# Side-chain changes in a minibinder against a PTS EIIB domain

The target was a PTS EIIB type-2 domain-containing protein from the Terrabacteria group.

Target sequence: MKKIVIACGAGLATSSMVKDKVEAILKQKGIAFQTVQCTLTEVDNYDGSVDLIITTMRVRKKYHSPVLSGSAYLSGVNEDEVTAKMLEILQG

Starting binder: SPYTDDDVLRAIFKYVRGSAGTIEEVKRIIKAYGNLDEILDMLEEIFDDGAYKMYKRQVSIILNS

Folding the sequences together gives this model.
Amino acid sequence: MKKIVIACGAGLATSSMVKDKVEAILKQKGIAFQTVQCTLTEVDNYDGSVDLIITTMRVRKKYHSPVLSGSAYLSGVNEDEVTAKMLEILQG
Amino acid sequence: SPYTDDDVLRAIFKYVRGSAGTIEEVKRIIKAYGNLDEILDMLEEIFDDGAYKMYKRQVSIILNS
Repeated sequence: MKKIVIACGAGLATSSMVKDKVEAILKQKGIAFQTVQCTLTEVDNYDGSVDLIITTMRVRKKYHSPVLSGSAYLSGVNEDEVTAKMLEILQG
Repeated sequence: SPYTDDDVLRAIFKYVRGSAGTIEEVKRIIKAYGNLDEILDMLEEIFDDGAYKMYKRQVSIILNS
């Protein structure tokens, strides 16, 4: 069971678009998962206890859990590259 | 504005990705939202410099259509 946080800035709900895409990919790959949506200020509550943090905006902070930007799933640019990185983190 | 931040961003993303919407519909939504500077600020917050520049250019193309 892979635990994934999907985080966005306050007042932006674009994380739902990223969450839907991430869940569709993981379901297709047969990876068991749980996702949690939260704001960036809430991410610290999950850091170190989840397999991956996906953000919908740029972050400079370093976390104990792996971090990946999900903005490619919003833009449509380089989605395959981000997907490969996500799968490497979760399956590697 | 009848459109939220999320409404206008989703319309832009779907149009530019080619998944939904026409240029006329997205232009109308951007104009009805009524704050281009805020749209650009949100895009810059979401995207790295390369994707931001691309989306800024696409918004300009939409508005000049």

All structures and effects on binding described here were predicted by computation, not measured.

## Helix 3, its adjoining loop and the start of helix 1

The first candidate changed Ile46 to Tyr in binder helix 3, where isoleucine only grazed target Thr14, Thr56, Met57, Arg58, Ser71 and Leu74. The predicted interface was about as good as that of the starting design, which remained the running best. Tyrosine rested against target Leu12, Thr56, Met57 and Leu74, and binder Ala51 reached target Val77, but binder Glu45 lost its backbone hydrogen bond with target Arg58. The gains and the loss may have cancelled.

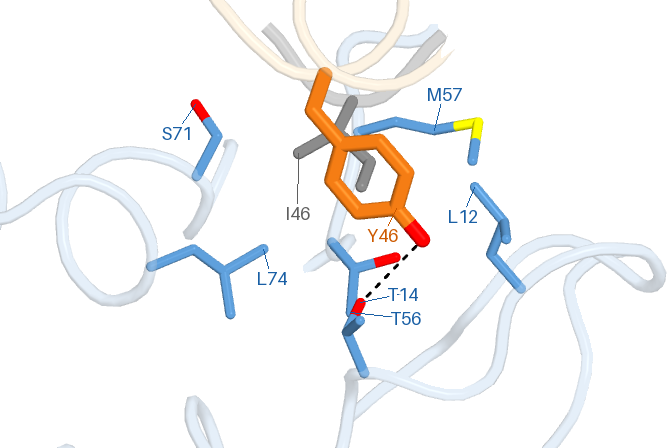
Ile46 to Tyr, with the old side chain gray, the new one orange and target residues, including Leu12, Met57 and Leu74, blue. Throughout, dashed lines are the polar contacts of just the one model drawn; the text follows the consensus of the predictions, so the two can differ.

In helix 1, binder Asp6 lay against target Ala13 and hydrogen-bonded to its backbone. The variant Asp6 to Met behaved as a weaker binder in the model. No reliable pose emerged, plausibly because methionine could not replace the carboxylate as a hydrogen-bond acceptor.

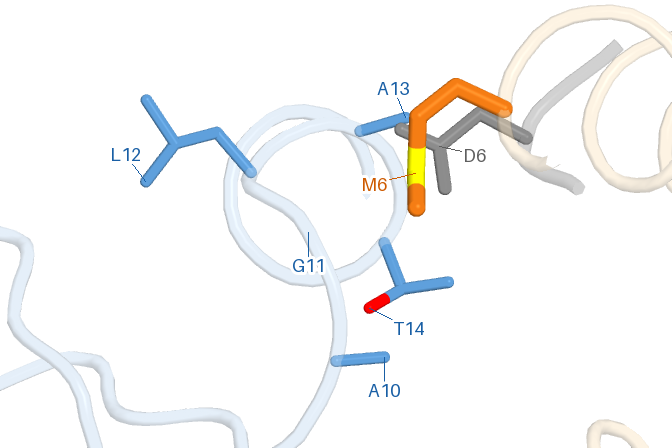
Asp6 to Met, beside target Ala10 through Thr14.

Next came Met42 to Val, at a helix 3 position that just brushed target Leu12. The prediction was essentially no change from the running best. Valine settled against Leu12, but exchanging one hydrophobic side chain for another apparently mattered little, and methionine stayed.

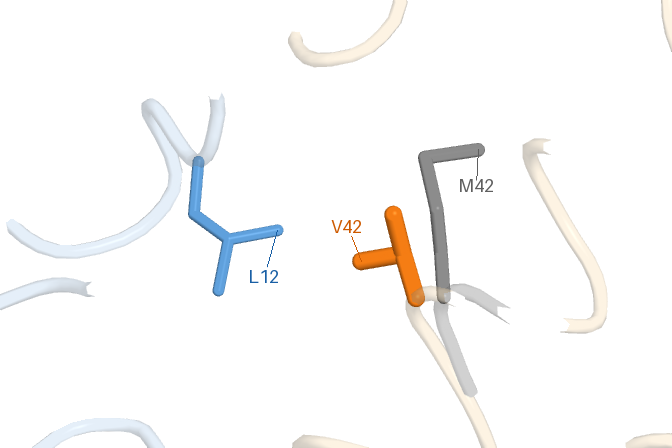
Met42 to Val, beside target Leu12.

Ile46 to Lys replaced the isoleucine that lightly touched the target around Met57 and Leu74. The predicted strength of binding shrank. The binder could not be placed with confidence, so the reason is tentative: a positive charge probably suited neither these hydrophobic residues nor nearby target Arg58.

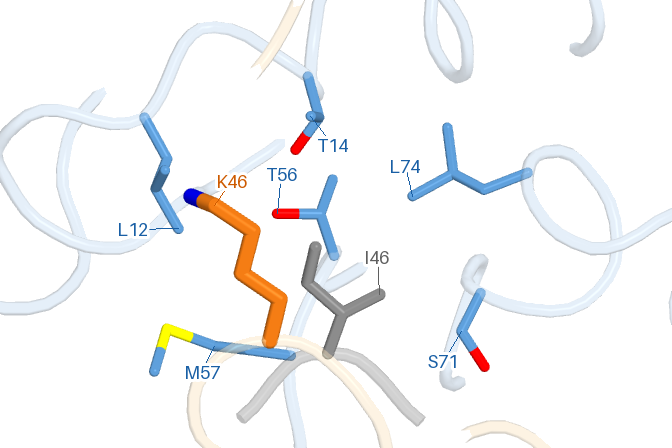
Ile46 to Lys, with the variant laid onto the earlier pose near target Thr56, Met57 and Leu74.

In the loop after helix 3, binder Phe47 leaned on target Ser71, Leu74 and Ser75. Given Phe47 to Leu, the model expected greatly improved binding, and this candidate became the running best. The leucine's backbone hydrogen-bonded to target Arg58, while binder Phe13 lost its packing against target Met17. A smaller hydrophobic side chain may have let the loop sit more comfortably, which suggests that even a residue with several contacts can fit poorly.

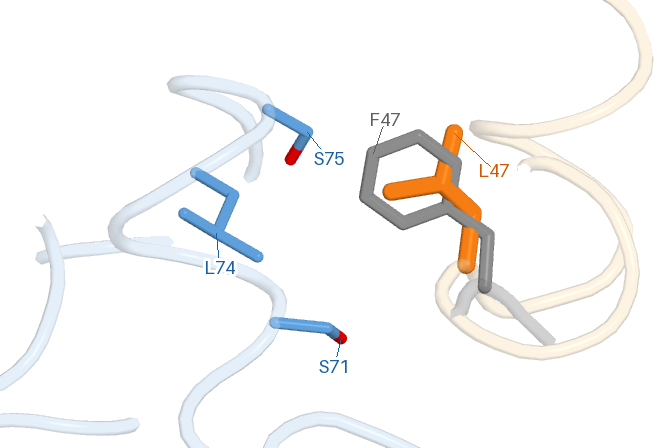
Phe47 to Leu, near target Ser71, Leu74 and Ser75.

With Leu47 in place, binder Arg10, which only skimmed target Ala13 and Met17, was changed to Ala. The predicted interface was better than that of the running best, and the change was carried forward. The alanine packed against target Ala13, and binder Asp6 gained packing and hydrogen bonds with target Thr14. Target Arg58 lost its hydrogen bonds with binder Glu45 and Leu47 and its salt bridge with binder Asp49. Removing the long side chain probably let helix 1 seat more closely, outweighing those losses.

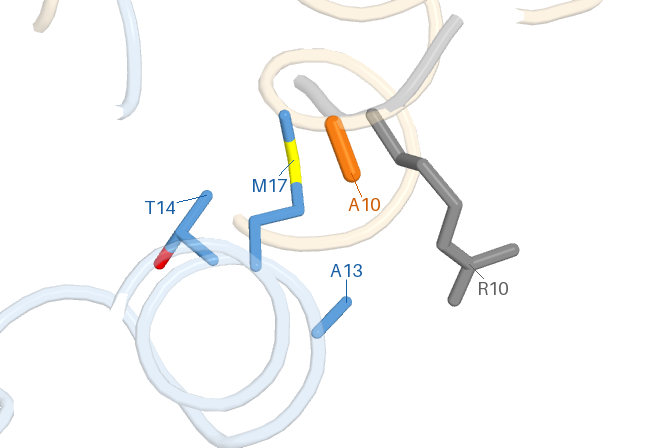
Arg10 to Ala, facing target Ala13, Thr14 and Met17.

Binder Ile46, now in glancing contact with target Thr56, Met57, Ser71 and Leu74, was changed to Asn. This variant was modelled as a severely compromised binder. Asparagine did pack against Met57, but burying an amide without hydrogen-bond partners is costly. Together with the tyrosine and lysine results, this suggested that the position needed a largely hydrophobic side chain.

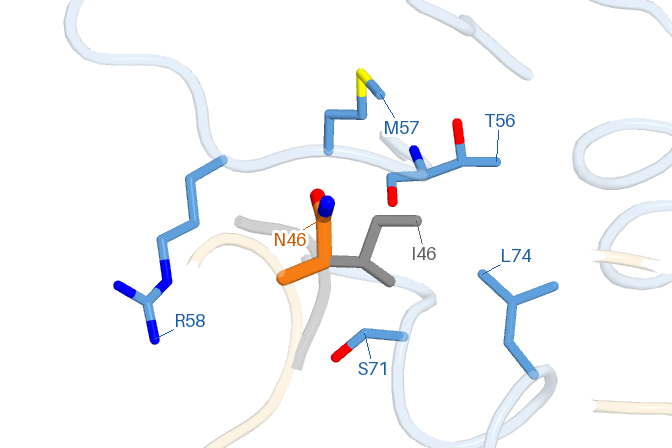
Ile46 to Asn, among target Thr56, Met57, Arg58, Ser71 and Leu74.

Asp6 to Pro replaced a binder residue that now nestled against target Ala10, Gly11, Ala13 and Thr14, hydrogen-bonding to the backbone from Gly11 through Thr14 and to the Thr14 side chain. The computed result was a regression from the running best. Proline kept only the packing against target Ala10 and Gly11. Backbone NH groups at the start of a helix make a natural site for a carboxylate, which likely explains why neither proline nor methionine could stand in.

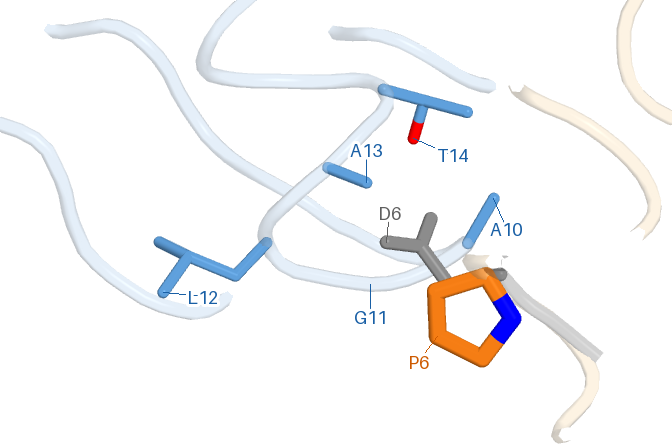
Asp6 to Pro, beside target Ala10 through Thr14.

Binder Leu47, by this stage only lightly touching target Arg58, Ser71 and Ser75, was changed to Lys. The expected strength of binding fell sharply. Lysine merely brushed Ser71. Binder Met54 lost its packing against target Val77, and binder Phe13 lost the contact with target Met17 that it had regained. A charge here may have unsettled the wider interface, so that the position favored moderate hydrophobic bulk over both lysine and phenylalanine.

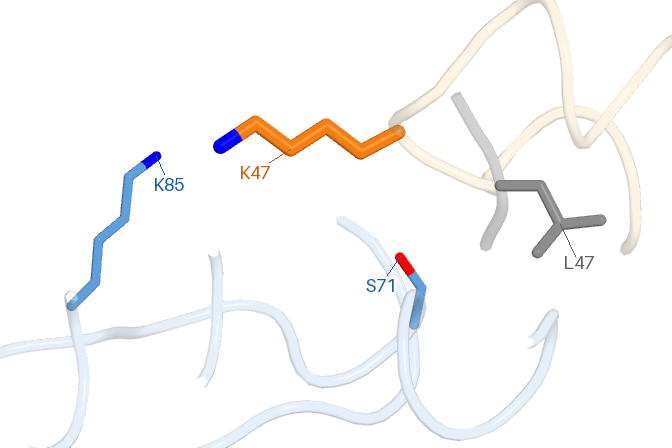
Leu47 to Lys, with the old binder laid onto the new pose near target Ser71 and Lys85.

## Along helix 1

Binder Phe13 lay across target Thr14, Met17, Leu74 and Ser75. Given Phe13 to Pro, the model expected greatly diminished binding. It found no dependable pose. Proline removes the aromatic ring and also tends to break a helix, and either effect could have been responsible.

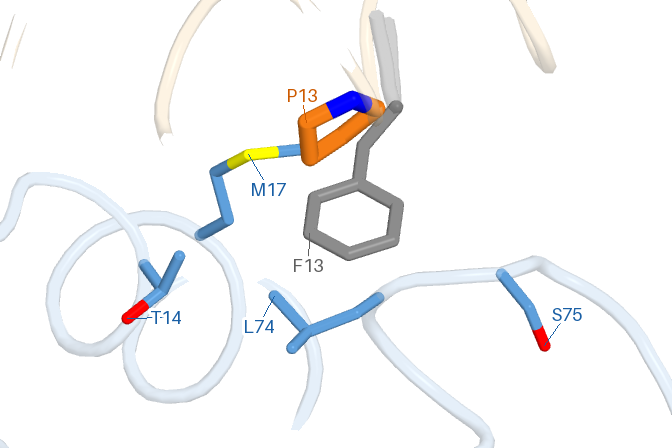
Phe13 to Pro, facing target Thr14, Met17, Leu74 and Ser75.

Asp5 to Leu altered a binder position with no consistent target contact. The predicted interface improved on that of the running best, so Leu5 was kept alongside Ala10 and Leu47. Leucine made no lasting contact either, although binder Met42 now packed against target Met57. The contacts did not clearly explain the gain, which may have been indirect.

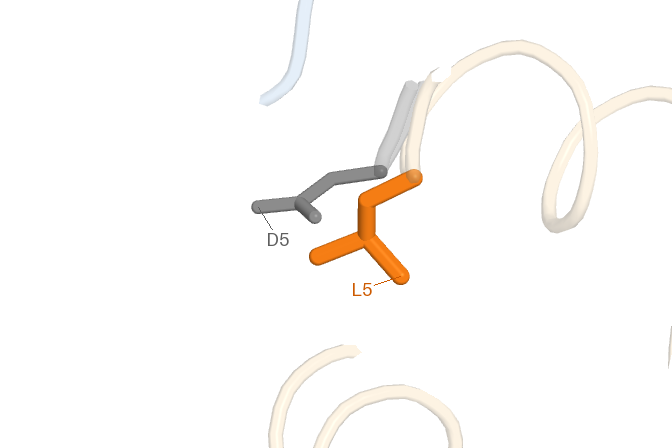
Asp5 to Leu, with no target residue close enough to be drawn.

Asp6 to Pro was then tried on this new background, where the aspartate held the same hydrogen bonds to target Gly11 through Thr14. The variant again behaved as a poorer binder in the prediction. Proline packed only against target Ala10 and Gly11. Binder Ala10 lost target Ala13, and binder Ile46 traded target Met57 for target Ala10. The missing hydrogen bonds remained the likeliest cause.

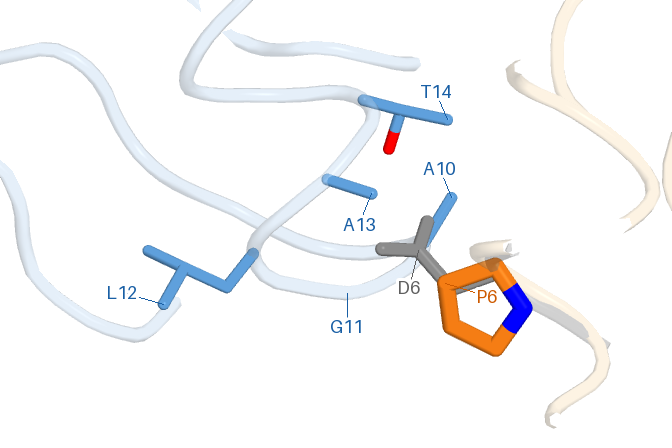
Asp6 to Pro in the Leu5 binder, beside target Ala10 through Thr14.

## Helix 4

Tyr52 to Phe removed a hydroxyl from a binder residue that had no regular partner on the target. The computed outcome was about level with the running best, and tyrosine was retained. Phenylalanine found no partner either, and binder Glu44 lost its backbone hydrogen bond to target Arg58. Neither that bond nor the hydroxyl seemed to contribute much.

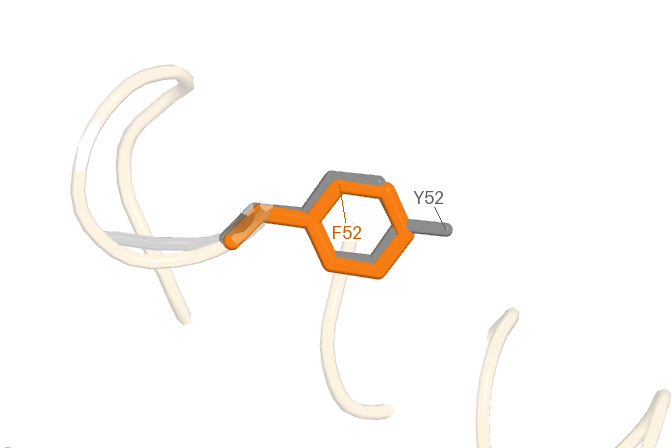
Tyr52 to Phe, with no target residue near enough to show.

Binder Ala51, which sat against target Val77, was changed to Leu. The modelled strength of binding declined. Leucine still touched Val77, but binder Phe13 lost target Ser75, and binder Arg17 left target Gly76 and Lys21 while gaining a hydrogen bond to the target's Leu74 backbone. Binder Met42 also picked up target Ala10. This rearrangement suggested that the larger side chain nudged the binder out of a better fit.

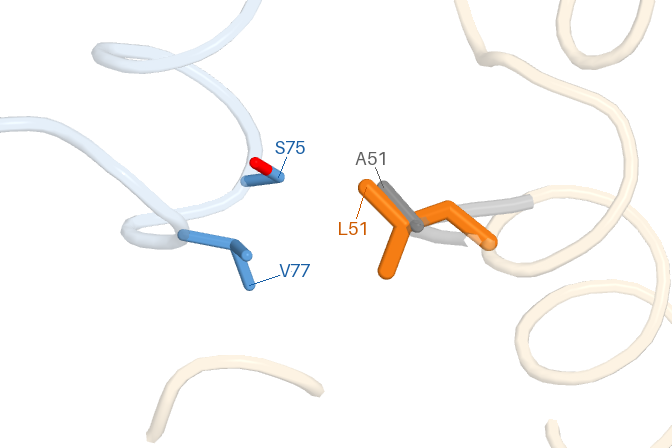
Ala51 to Leu, near target Ser75 and Val77.

## Charged positions on helices 3 and 1

Binder Glu44 hydrogen-bonded through its backbone to target Arg58. With Glu44 to Phe, binding was expected to be largely unaltered, and the running best stood. Phenylalanine only grazed Arg58, apparently finding no surface on which to bury its ring.

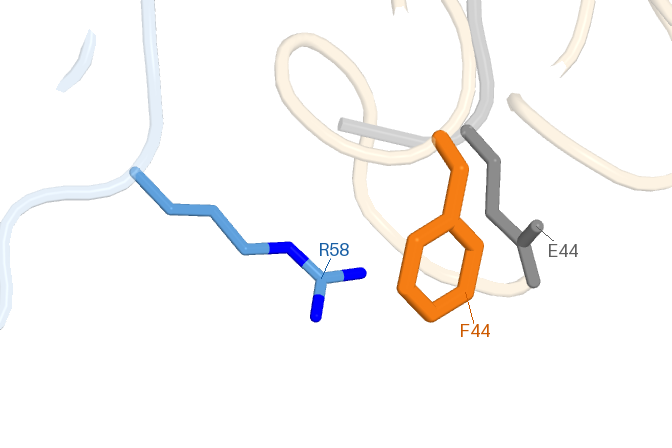
Glu44 to Phe, beside target Arg58.

Glu44 to Lys reversed the charge of that same backbone partner of target Arg58. The predicted interface roughly equalled that of the running best, so glutamate stayed. Lysine made no persistent contact, and binder Glu45 took up a backbone hydrogen bond with Arg58. Binder Ile46 and Ala51 lost their packing against target Met57 and Val77, respectively. With acidic, aromatic and basic residues faring alike, the side chain at position 44 seemed unimportant.

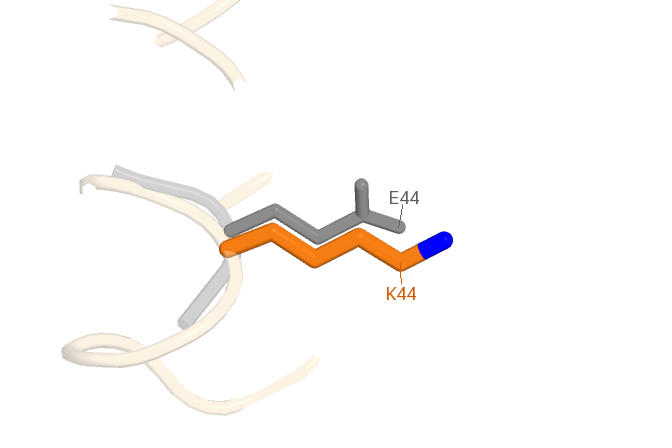
Glu44 to Lys, with no target residue within drawing range.

Binder Arg17 formed a salt bridge with target Glu79, hydrogen-bonded to the backbone of target Tyr73 and lay along target Ser75 and Gly76, close to the like charge of target Lys21. The variant Arg17 to Val was modelled as about equivalent to the running best and was not kept. Valine only brushed target Leu74, Ser75 and Gly76, and binder Ile46 lost its packing against target Met57. Relief from the repulsion may have offset the lost polar contacts.

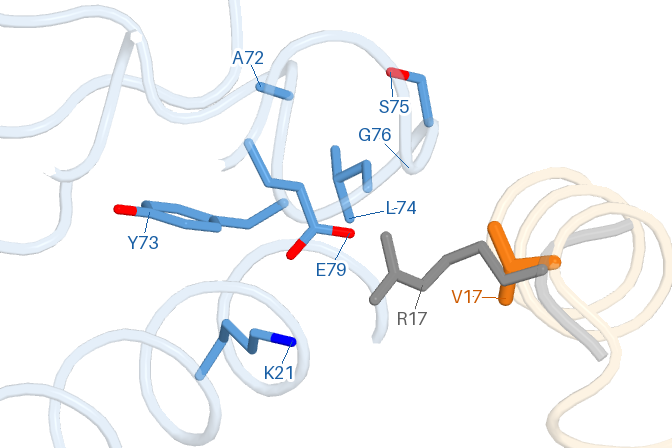
Arg17 to Val, near target Lys21, Ala72 through Gly76, and Glu79.

## The interface as a whole

The best design overall combined Phe47 to Leu, Arg10 to Ala and Asp5 to Leu. It was predicted to bind far better than the start, with a confidently modelled interface.

Final binder: SPYTLDDVLAAIFKYVRGSAGTIEEVKRIIKAYGNLDEILDMLEEILDDGAYKMYKRQVSIILNS

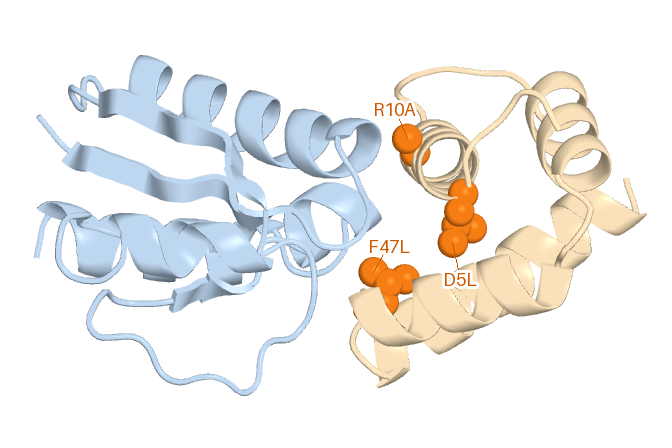
The whole final complex, with the target pale blue, the binder pale orange and the side chains that differ from the start as orange spheres.

On binder helix 1, the predictions favored an aspartate at position 6 to hold the target backbone from Gly11 through Thr14, a small residue at 10 against target Ala13, and phenylalanine at 13 across target Met17 and Leu74, though only proline was compared there. Leucine was preferred to aspartate at 5 for unclear reasons.

Elsewhere on the binder, they favored a largely hydrophobic residue at 46 beside target Met57, leucine at 47, and a small residue at 51 against target Val77. Binder Lys14, Glu45, Met54 and Tyr55 also made contacts but were never varied, while positions 17, 42, 44 and 52 tolerated the changes tried. The predictions argued against losing the carboxylate at 6, a long arginine at 10, proline at 13, lysine or asparagine at 46, lysine or phenylalanine at 47, and added bulk at 51.